# Substitutions in a minibinder against a Streptomyces ricin B lectin domain-containing protein

The target was a ricin B lectin domain-containing protein from Streptomyces.

Target sequence: MRGTAALAFAALPLLATSQSGYAADHAPEHASAAGPRADFDIRSALHDKCLATNGDNVEVQTCRGTGNQLWFWEGGKLRNRAELHCLDVRNGEIDAPAQAVGDCHGLANQQWKLEGSWLRSGVNRQCLSIQENGDPSEHAGINVRDCANVAWQFWKMPPE

Starting binder sequence: QFKDPDELQSKIFSLIKEIKKNGDDINSPAYAELKEILKKQDEGMKKDFEVSAQNYGIDQKVVEQLKKEIQ

Modelled complex:
């Protein structure tokens, strides 16, 4: 936990901290008295269900405000509040299921960008999607697919 | 000429960003252009606009006004 002090390389004019998330146990509370990372839900436009973890699975659930339904941005990664797992495209394969994994390496299959309503993966820029073209079930699984103009690929969430 | 869904979505997104940059001005050229594009689109693309505008912090009154005008 030492390096942070030297970070003040120069001008520490305002942005008090680097936010690599990594030094989370020290910097966040202190350096970010102004409330650095807001946790947010990620709601599908299909039926307003929330993106949620269930163990290593990612699915939609009725929104309850619980930690497994709260996410935050970290360097292009989306991390879940419950276990700090990263939203991940399984094996980095196109059309693969999404999952929540503890090994948050930040490679392409853990990189995400919100473009309009589409949450796009670093894997071929595919869109996060509810399975089976909008399966309405509680606990419906999540995957990535080629982006289309369909409600099961529209997500209500803040950009990074 | 928006045969490619990605191209159309990118155009809508760029107009949303321009509207935001101009202070959510309903009299701006970007607002007028977005309205004309959306009038020609199906409900899926109109929903895409709504979600995108909300995600990027367009004033909800402006979003509702445009939704009304494209119906």

All structures and outcomes described here were computed rather than measured, so real binding may differ.

## Tyrosine in place of Asp6

Tyrosine in place of Asp6, in the binder's first helix, was a probable improvement in predicted binding. The aspartate had formed a salt bridge with target Arg120. Tyrosine instead packed against target Trp118 and Cys147 and hydrogen-bonded to the Cys147 backbone, which apparently outweighed the lost charge pair. The substitution was carried forward.

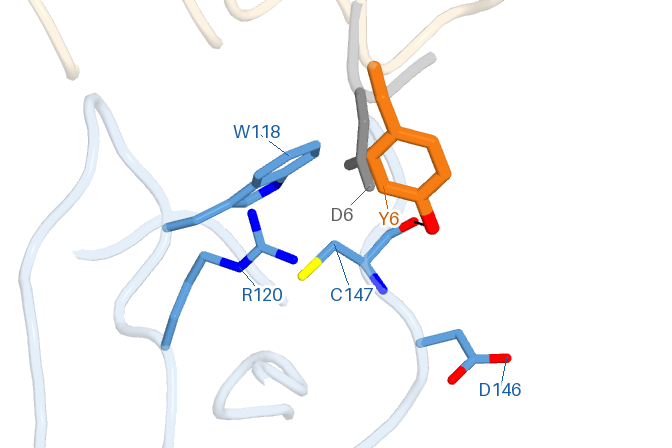
Tyrosine (orange) in place of binder Asp6 (gray), with target Trp118, Arg120, Asp146 and Cys147 in blue. Here and below, any dashes link polar atoms that lie close in one sampled model; the text counts only contacts that most of the models share.

## Tyrosine in place of Gln9

Tyrosine in place of Gln9, also in the binder's first helix, hurt predicted binding badly. Glutamine had rested against target Trp118, where a rigid ring may not have fitted. The variant could not be placed reliably on the target, and glutamine stayed.

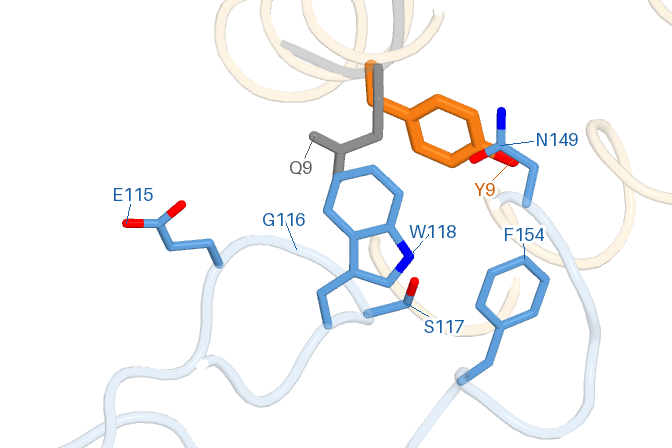
Tyrosine in place of binder Gln9, overlaid on the earlier pose near target Glu115 and Trp118.

## Glycine in place of Phe13

Glycine in place of the binder's Phe13 was worth a look, because it greatly impaired modelled binding. This first-helix ring had covered target Glu115 and Gly116, and no dependable pose emerged without it. Glycine offers no side chain for packing and tends to destabilize helices, either of which could have contributed.

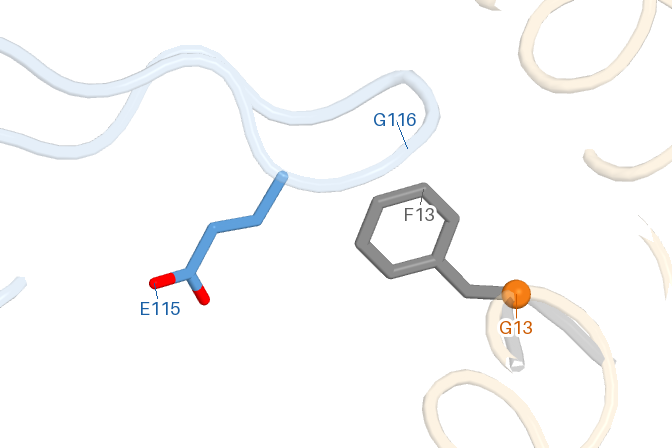
Glycine in place of binder Phe13, overlaid on the earlier pose near target Glu115 and Gly116.

## Lysine in place of Gln54

Lysine in place of Gln54, in the binder's third helix, brought a large predicted impairment. Glutamine had only grazed target Lys156, and lysine made no consistent contact. Repulsion between the positive charges was possible, but the contacts did not explain so large a loss.

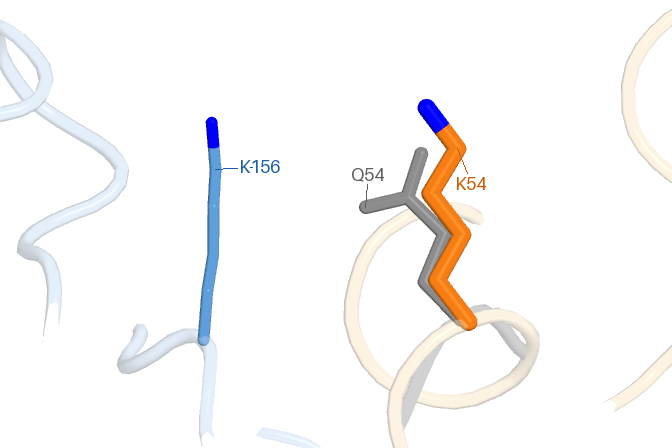
Lysine in place of binder Gln54, with target Lys156.

## Tyrosine in place of Asn55

Tyrosine in place of Asn55, in the binder's third helix, was predicted to hurt binding severely. Asparagine had packed against target Leu114 and hydrogen-bonded to the backbone of target Gly116, Trp155 and Met157. A bulky ring probably could not reproduce those bonds, and the variant's placement was uncertain.

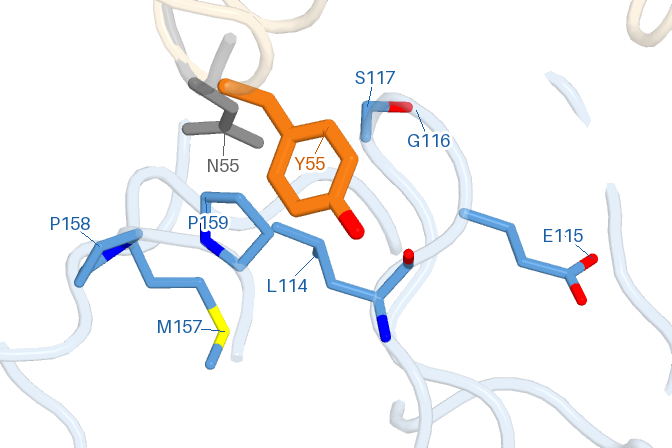
Tyrosine in place of binder Asn55, overlaid on the earlier pose near target Leu114, Gly116 and Met157.

## Aspartate in place of Ser52

Aspartate in place of the binder's Ser52 deserved attention, because it sharply weakened computed binding. This third-helix serine had sat against target Gly116 and hydrogen-bonded to the backbone of target Ser117. The variant had no reliable pose, perhaps because so close an approach left little room for a larger, charged group.

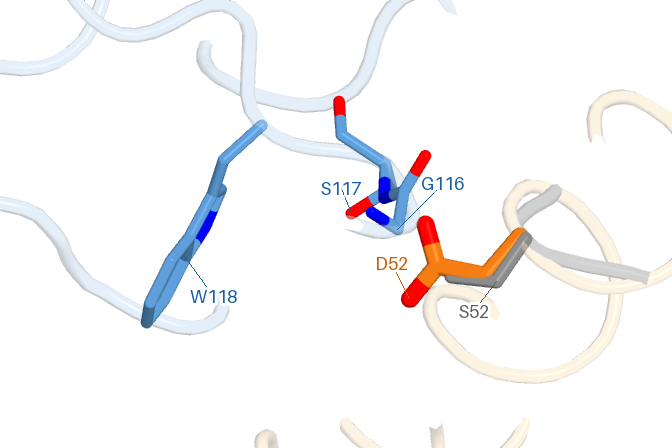
Aspartate in place of binder Ser52, overlaid on the earlier pose near target Gly116, Ser117 and Trp118.

## Valine in place of Met45

Valine in place of Met45, early in the binder's third helix, was a likely gain in modelled binding. Both side chains packed against target Asn149, so the contacts did not explain the difference. The shorter, less flexible valine may have given up less freedom on binding. It joined Tyr6 in the best design so far.

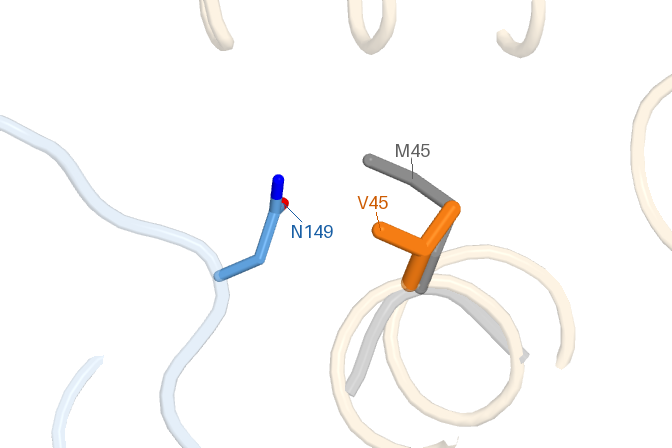
Valine in place of binder Met45, with target Asn149.

## Leucine in place of Asn55

Leucine in place of the binder's Asn55 hurt predicted binding greatly and left no trustworthy pose. Leucine is close to asparagine in shape, but its side chain cannot form hydrogen bonds. This suggested that the amide's bonds to the target backbone mattered beyond simply filling the space beside target Leu114.

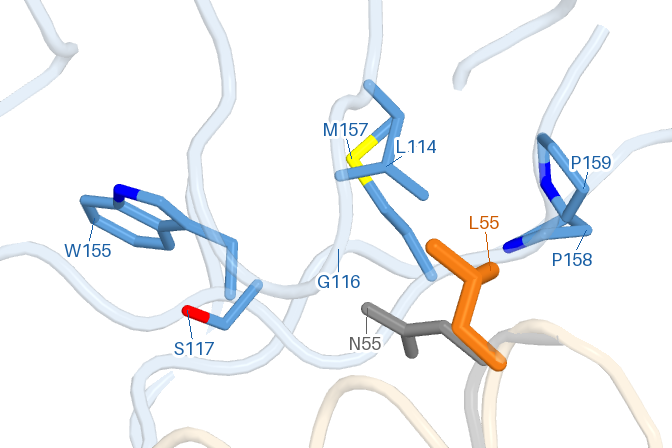
Leucine in place of binder Asn55, overlaid on the earlier pose near target Leu114, Trp155 and Met157.

## Leucine in place of Ser52

Leucine in place of the binder's Ser52 was worth examining, because it strongly impaired predicted binding. It removed the hydroxyl suited to the backbone of target Ser117, and no convincing complex emerged. With both a charged and a nonpolar replacement faring poorly, serine's small size seemed important.

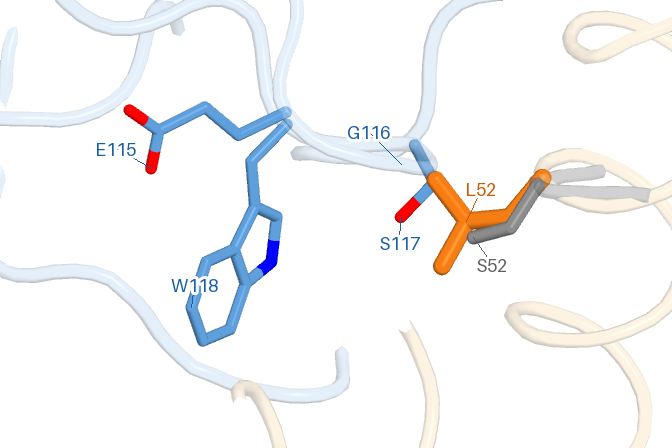
Leucine in place of binder Ser52, overlaid on the earlier pose near target Gly116 and Ser117.

## Tyrosine in place of Phe13

Tyrosine in place of the binder's Phe13 meant a large expected loss of binding. The pose shifted, packing against target Glu115 and Gly116 disappeared, and tyrosine found no stable partner. Binder Lys47 also moved away from the like charge of target Lys156, but any relief was evidently insufficient. The original site may have been unable to accommodate even an added hydroxyl.

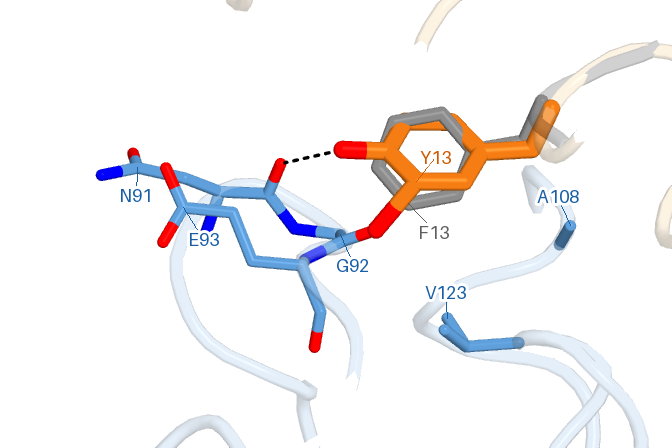
Tyrosine in place of binder Phe13, with the old binder overlaid on the new pose near target Asn91, Gly92 and Glu93.

## Tyrosine in place of Asn55, alongside Val45

Tyrosine in place of Asn55, now in the binder carrying Val45, again hurt modelled binding badly. The amide that bonded to the target backbone was gone, and the pose was unresolved. The gain elsewhere on the helix had not made this position more forgiving.

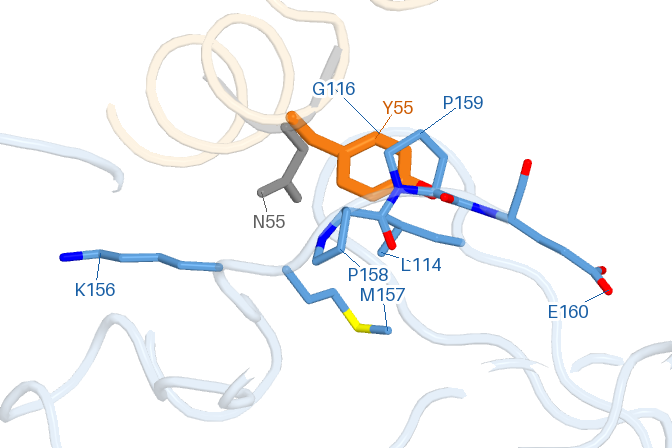
Tyrosine in place of binder Asn55, overlaid on the earlier pose near target Leu114, Lys156 and Met157.

## Tryptophan in place of Tyr6

Tryptophan in place of the binder's Tyr6 merited a look, because it left predicted binding far below that of the best design so far. Like tyrosine in that design, it packed against target Trp118 and Arg120, but it lost both the packing and the backbone hydrogen bond at target Cys147. An aromatic ring alone therefore seemed insufficient, and tyrosine stayed.

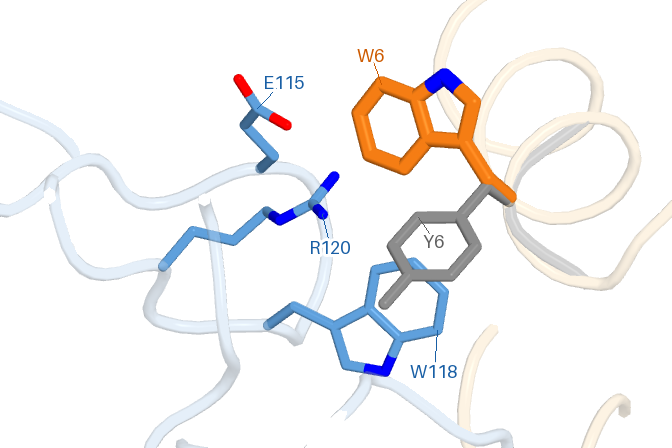
Tryptophan in place of binder Tyr6, with the old binder overlaid on the new pose near target Glu115, Trp118 and Arg120.

## Glutamine in place of Asn55

Glutamine in place of the binder's Asn55 was a severe predicted impairment, with no well-defined pose. Glutamine keeps the amide but adds a methylene group. That extra length probably put it out of register with the backbone of target Gly116, Trp155 and Met157.

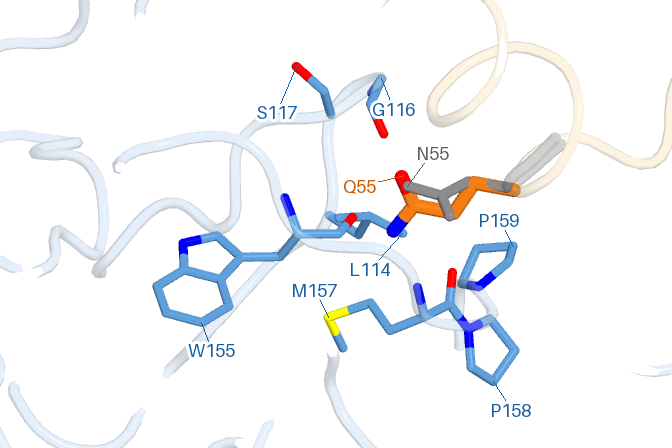
Glutamine in place of binder Asn55, overlaid on the earlier pose near target Gly116, Trp155 and Met157.

## Asparagine in place of Asp48

Asparagine in place of Asp48, in the binder's third helix, helped predicted binding. It kept the hydrogen bond to target Ser117 and the packing against target Phe154, and added a hydrogen bond to target Asn149. Unlike a carboxylate, an amide can donate hydrogen bonds as well as accept them, which may explain the gain.

Elsewhere, binder Gln9 lost a hydrogen bond to the backbone of target Glu115, while binder Lys47 no longer sat close to target Lys156, possibly easing repulsion. Asn48 was carried forward with Tyr6 and Val45.

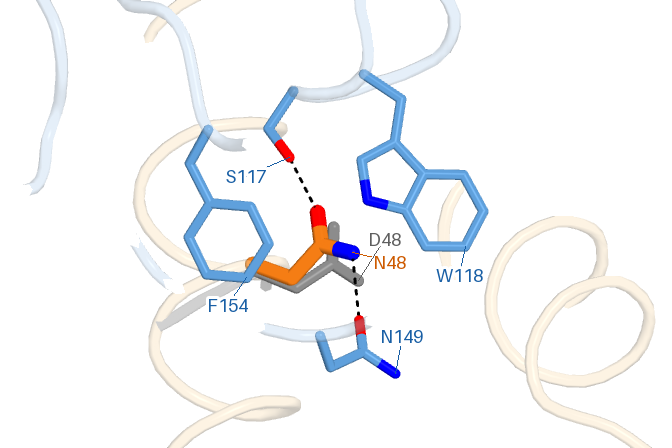
Asparagine in place of binder Asp48, with target Ser117, Trp118, Asn149 and Phe154.

## Tryptophan in place of Tyr6, alongside Asn48

Tryptophan in place of the binder's Tyr6 was worth another look, because it greatly impaired computed binding in this background too. The pose shifted, and the residue left target Trp118, Arg120 and Cys147. It lay instead against target Ser44, Ala45 and Phe154 through Lys156, with hydrogen bonds to target Arg43 and Ser117. These new contacts apparently did not make up for the original fit.

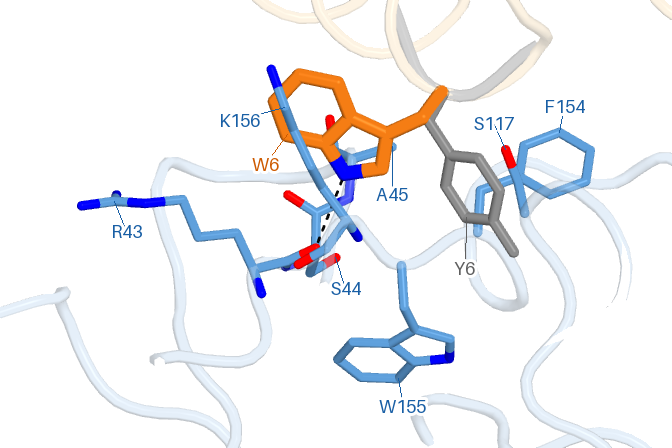
Tryptophan in place of binder Tyr6, with the old binder overlaid on the new pose near target Arg43, Ala45 and Phe154.

## Phenylalanine in place of Gln9

Phenylalanine in place of the binder's Gln9 was a major setback for modelled binding. In a shifted pose, the ring met target Ala151 and Phe154 instead of Trp118, and binder Tyr6 lost its hold on target Trp118 and Cys147. As with tyrosine here, a ring seemed incompatible with the original arrangement.

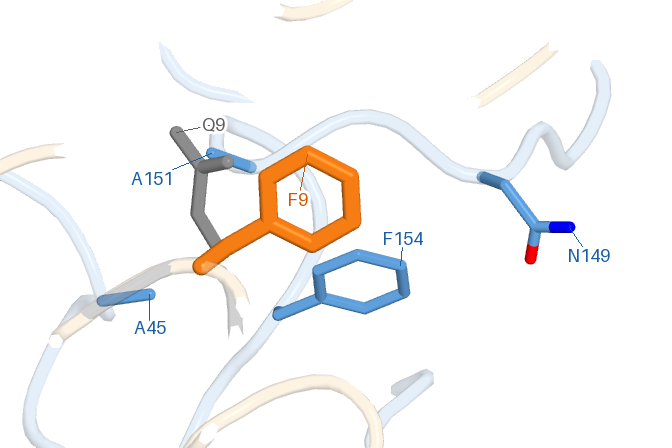
Phenylalanine in place of binder Gln9, with the old binder overlaid on the new pose near target Ala151 and Phe154.

## Phenylalanine in place of Asn55

Phenylalanine in place of the binder's Asn55 was expected to hurt binding heavily, and gave no credible pose. It probably combined the drawbacks of earlier substitutions here, being both bulky and unable to supply the amide's hydrogen bonds to the target backbone.

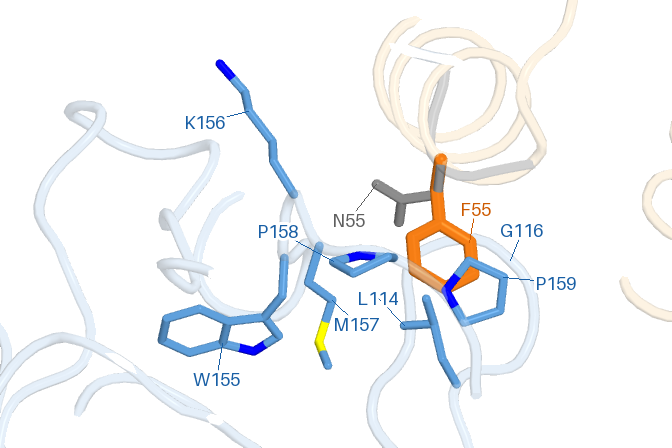
Phenylalanine in place of binder Asn55, overlaid on the earlier pose near target Leu114, Gly116 and Trp155.

## Glutamine in place of Asn55, alongside Asn48

Glutamine in place of the binder's Asn55 was worth revisiting, because it sharply impaired predicted binding even with Asn48 present. The pose was again uncertain, reinforcing the inference that bonding to this stretch of target backbone depended on asparagine's exact reach.

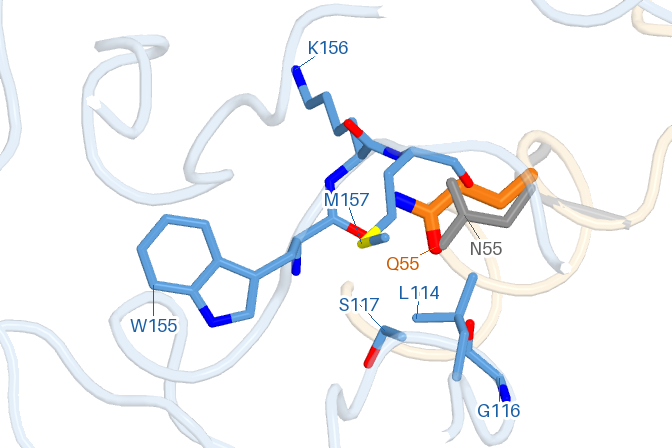
Glutamine in place of binder Asn55, overlaid on the earlier pose near target Leu114, Gly116 and Met157.

## Alanine in place of Phe13

Alanine in place of the binder's Phe13 produced a steep fall in predicted binding. The binder adopted a different pose, in which alanine left target Glu115 and Gly116 and only brushed target Ala45, Leu46, His47 and Ala151. Because alanine favors helices, the missing ring seemed a better explanation than helix instability for both this and the glycine variant.

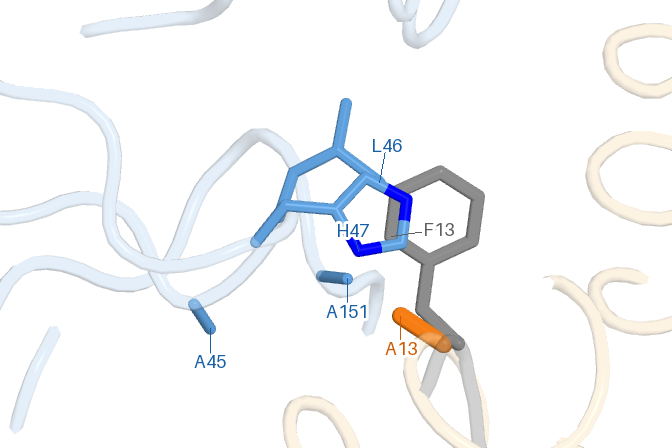
Alanine in place of binder Phe13, with the old binder overlaid on the new pose near target Ala45, Leu46 and His47.

## The final design

The best design overall carried tyrosine in place of Asp6, valine in place of Met45 and asparagine in place of Asp48. It was predicted to bind far better than the start, with a confidently modelled interface.

Final binder sequence: QFKDPYELQSKIFSLIKEIKKNGDDINSPAYAELKEILKKQDEGVKKNFEVSAQNYGIDQKVVEQLKKEIQ

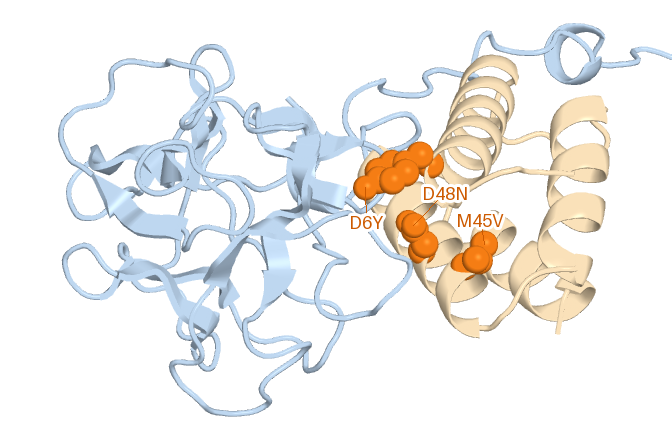
The final complex, with the target in pale blue, the binder in pale orange and the side chains that differ from the start as orange spheres.

## What the predictions favored for this target

On the binder's first helix, the predictions favored tyrosine at position 6, packing against target Trp118 and Arg120 while bonding to the Cys147 backbone. They also favored a flexible glutamine at 9 beside target Trp118, and phenylalanine's plain ring at 13 over target Glu115 and Gly116.

On the third helix, they favored compact polar side chains matched to the target's loops: asparagine at 48 for target Ser117 and Asn149, serine at 52 for the Ser117 backbone, and asparagine at 55 for the backbone of target Gly116, Trp155 and Met157. A small nonpolar valine suited binder position 45.

The predictions argued against tryptophan at binder position 6, aromatic rings at 9, removing or hydroxylating the ring at 13, larger side chains at 52 and lysine at 54. At 55, they disfavored every replacement tried, even the closely related glutamine.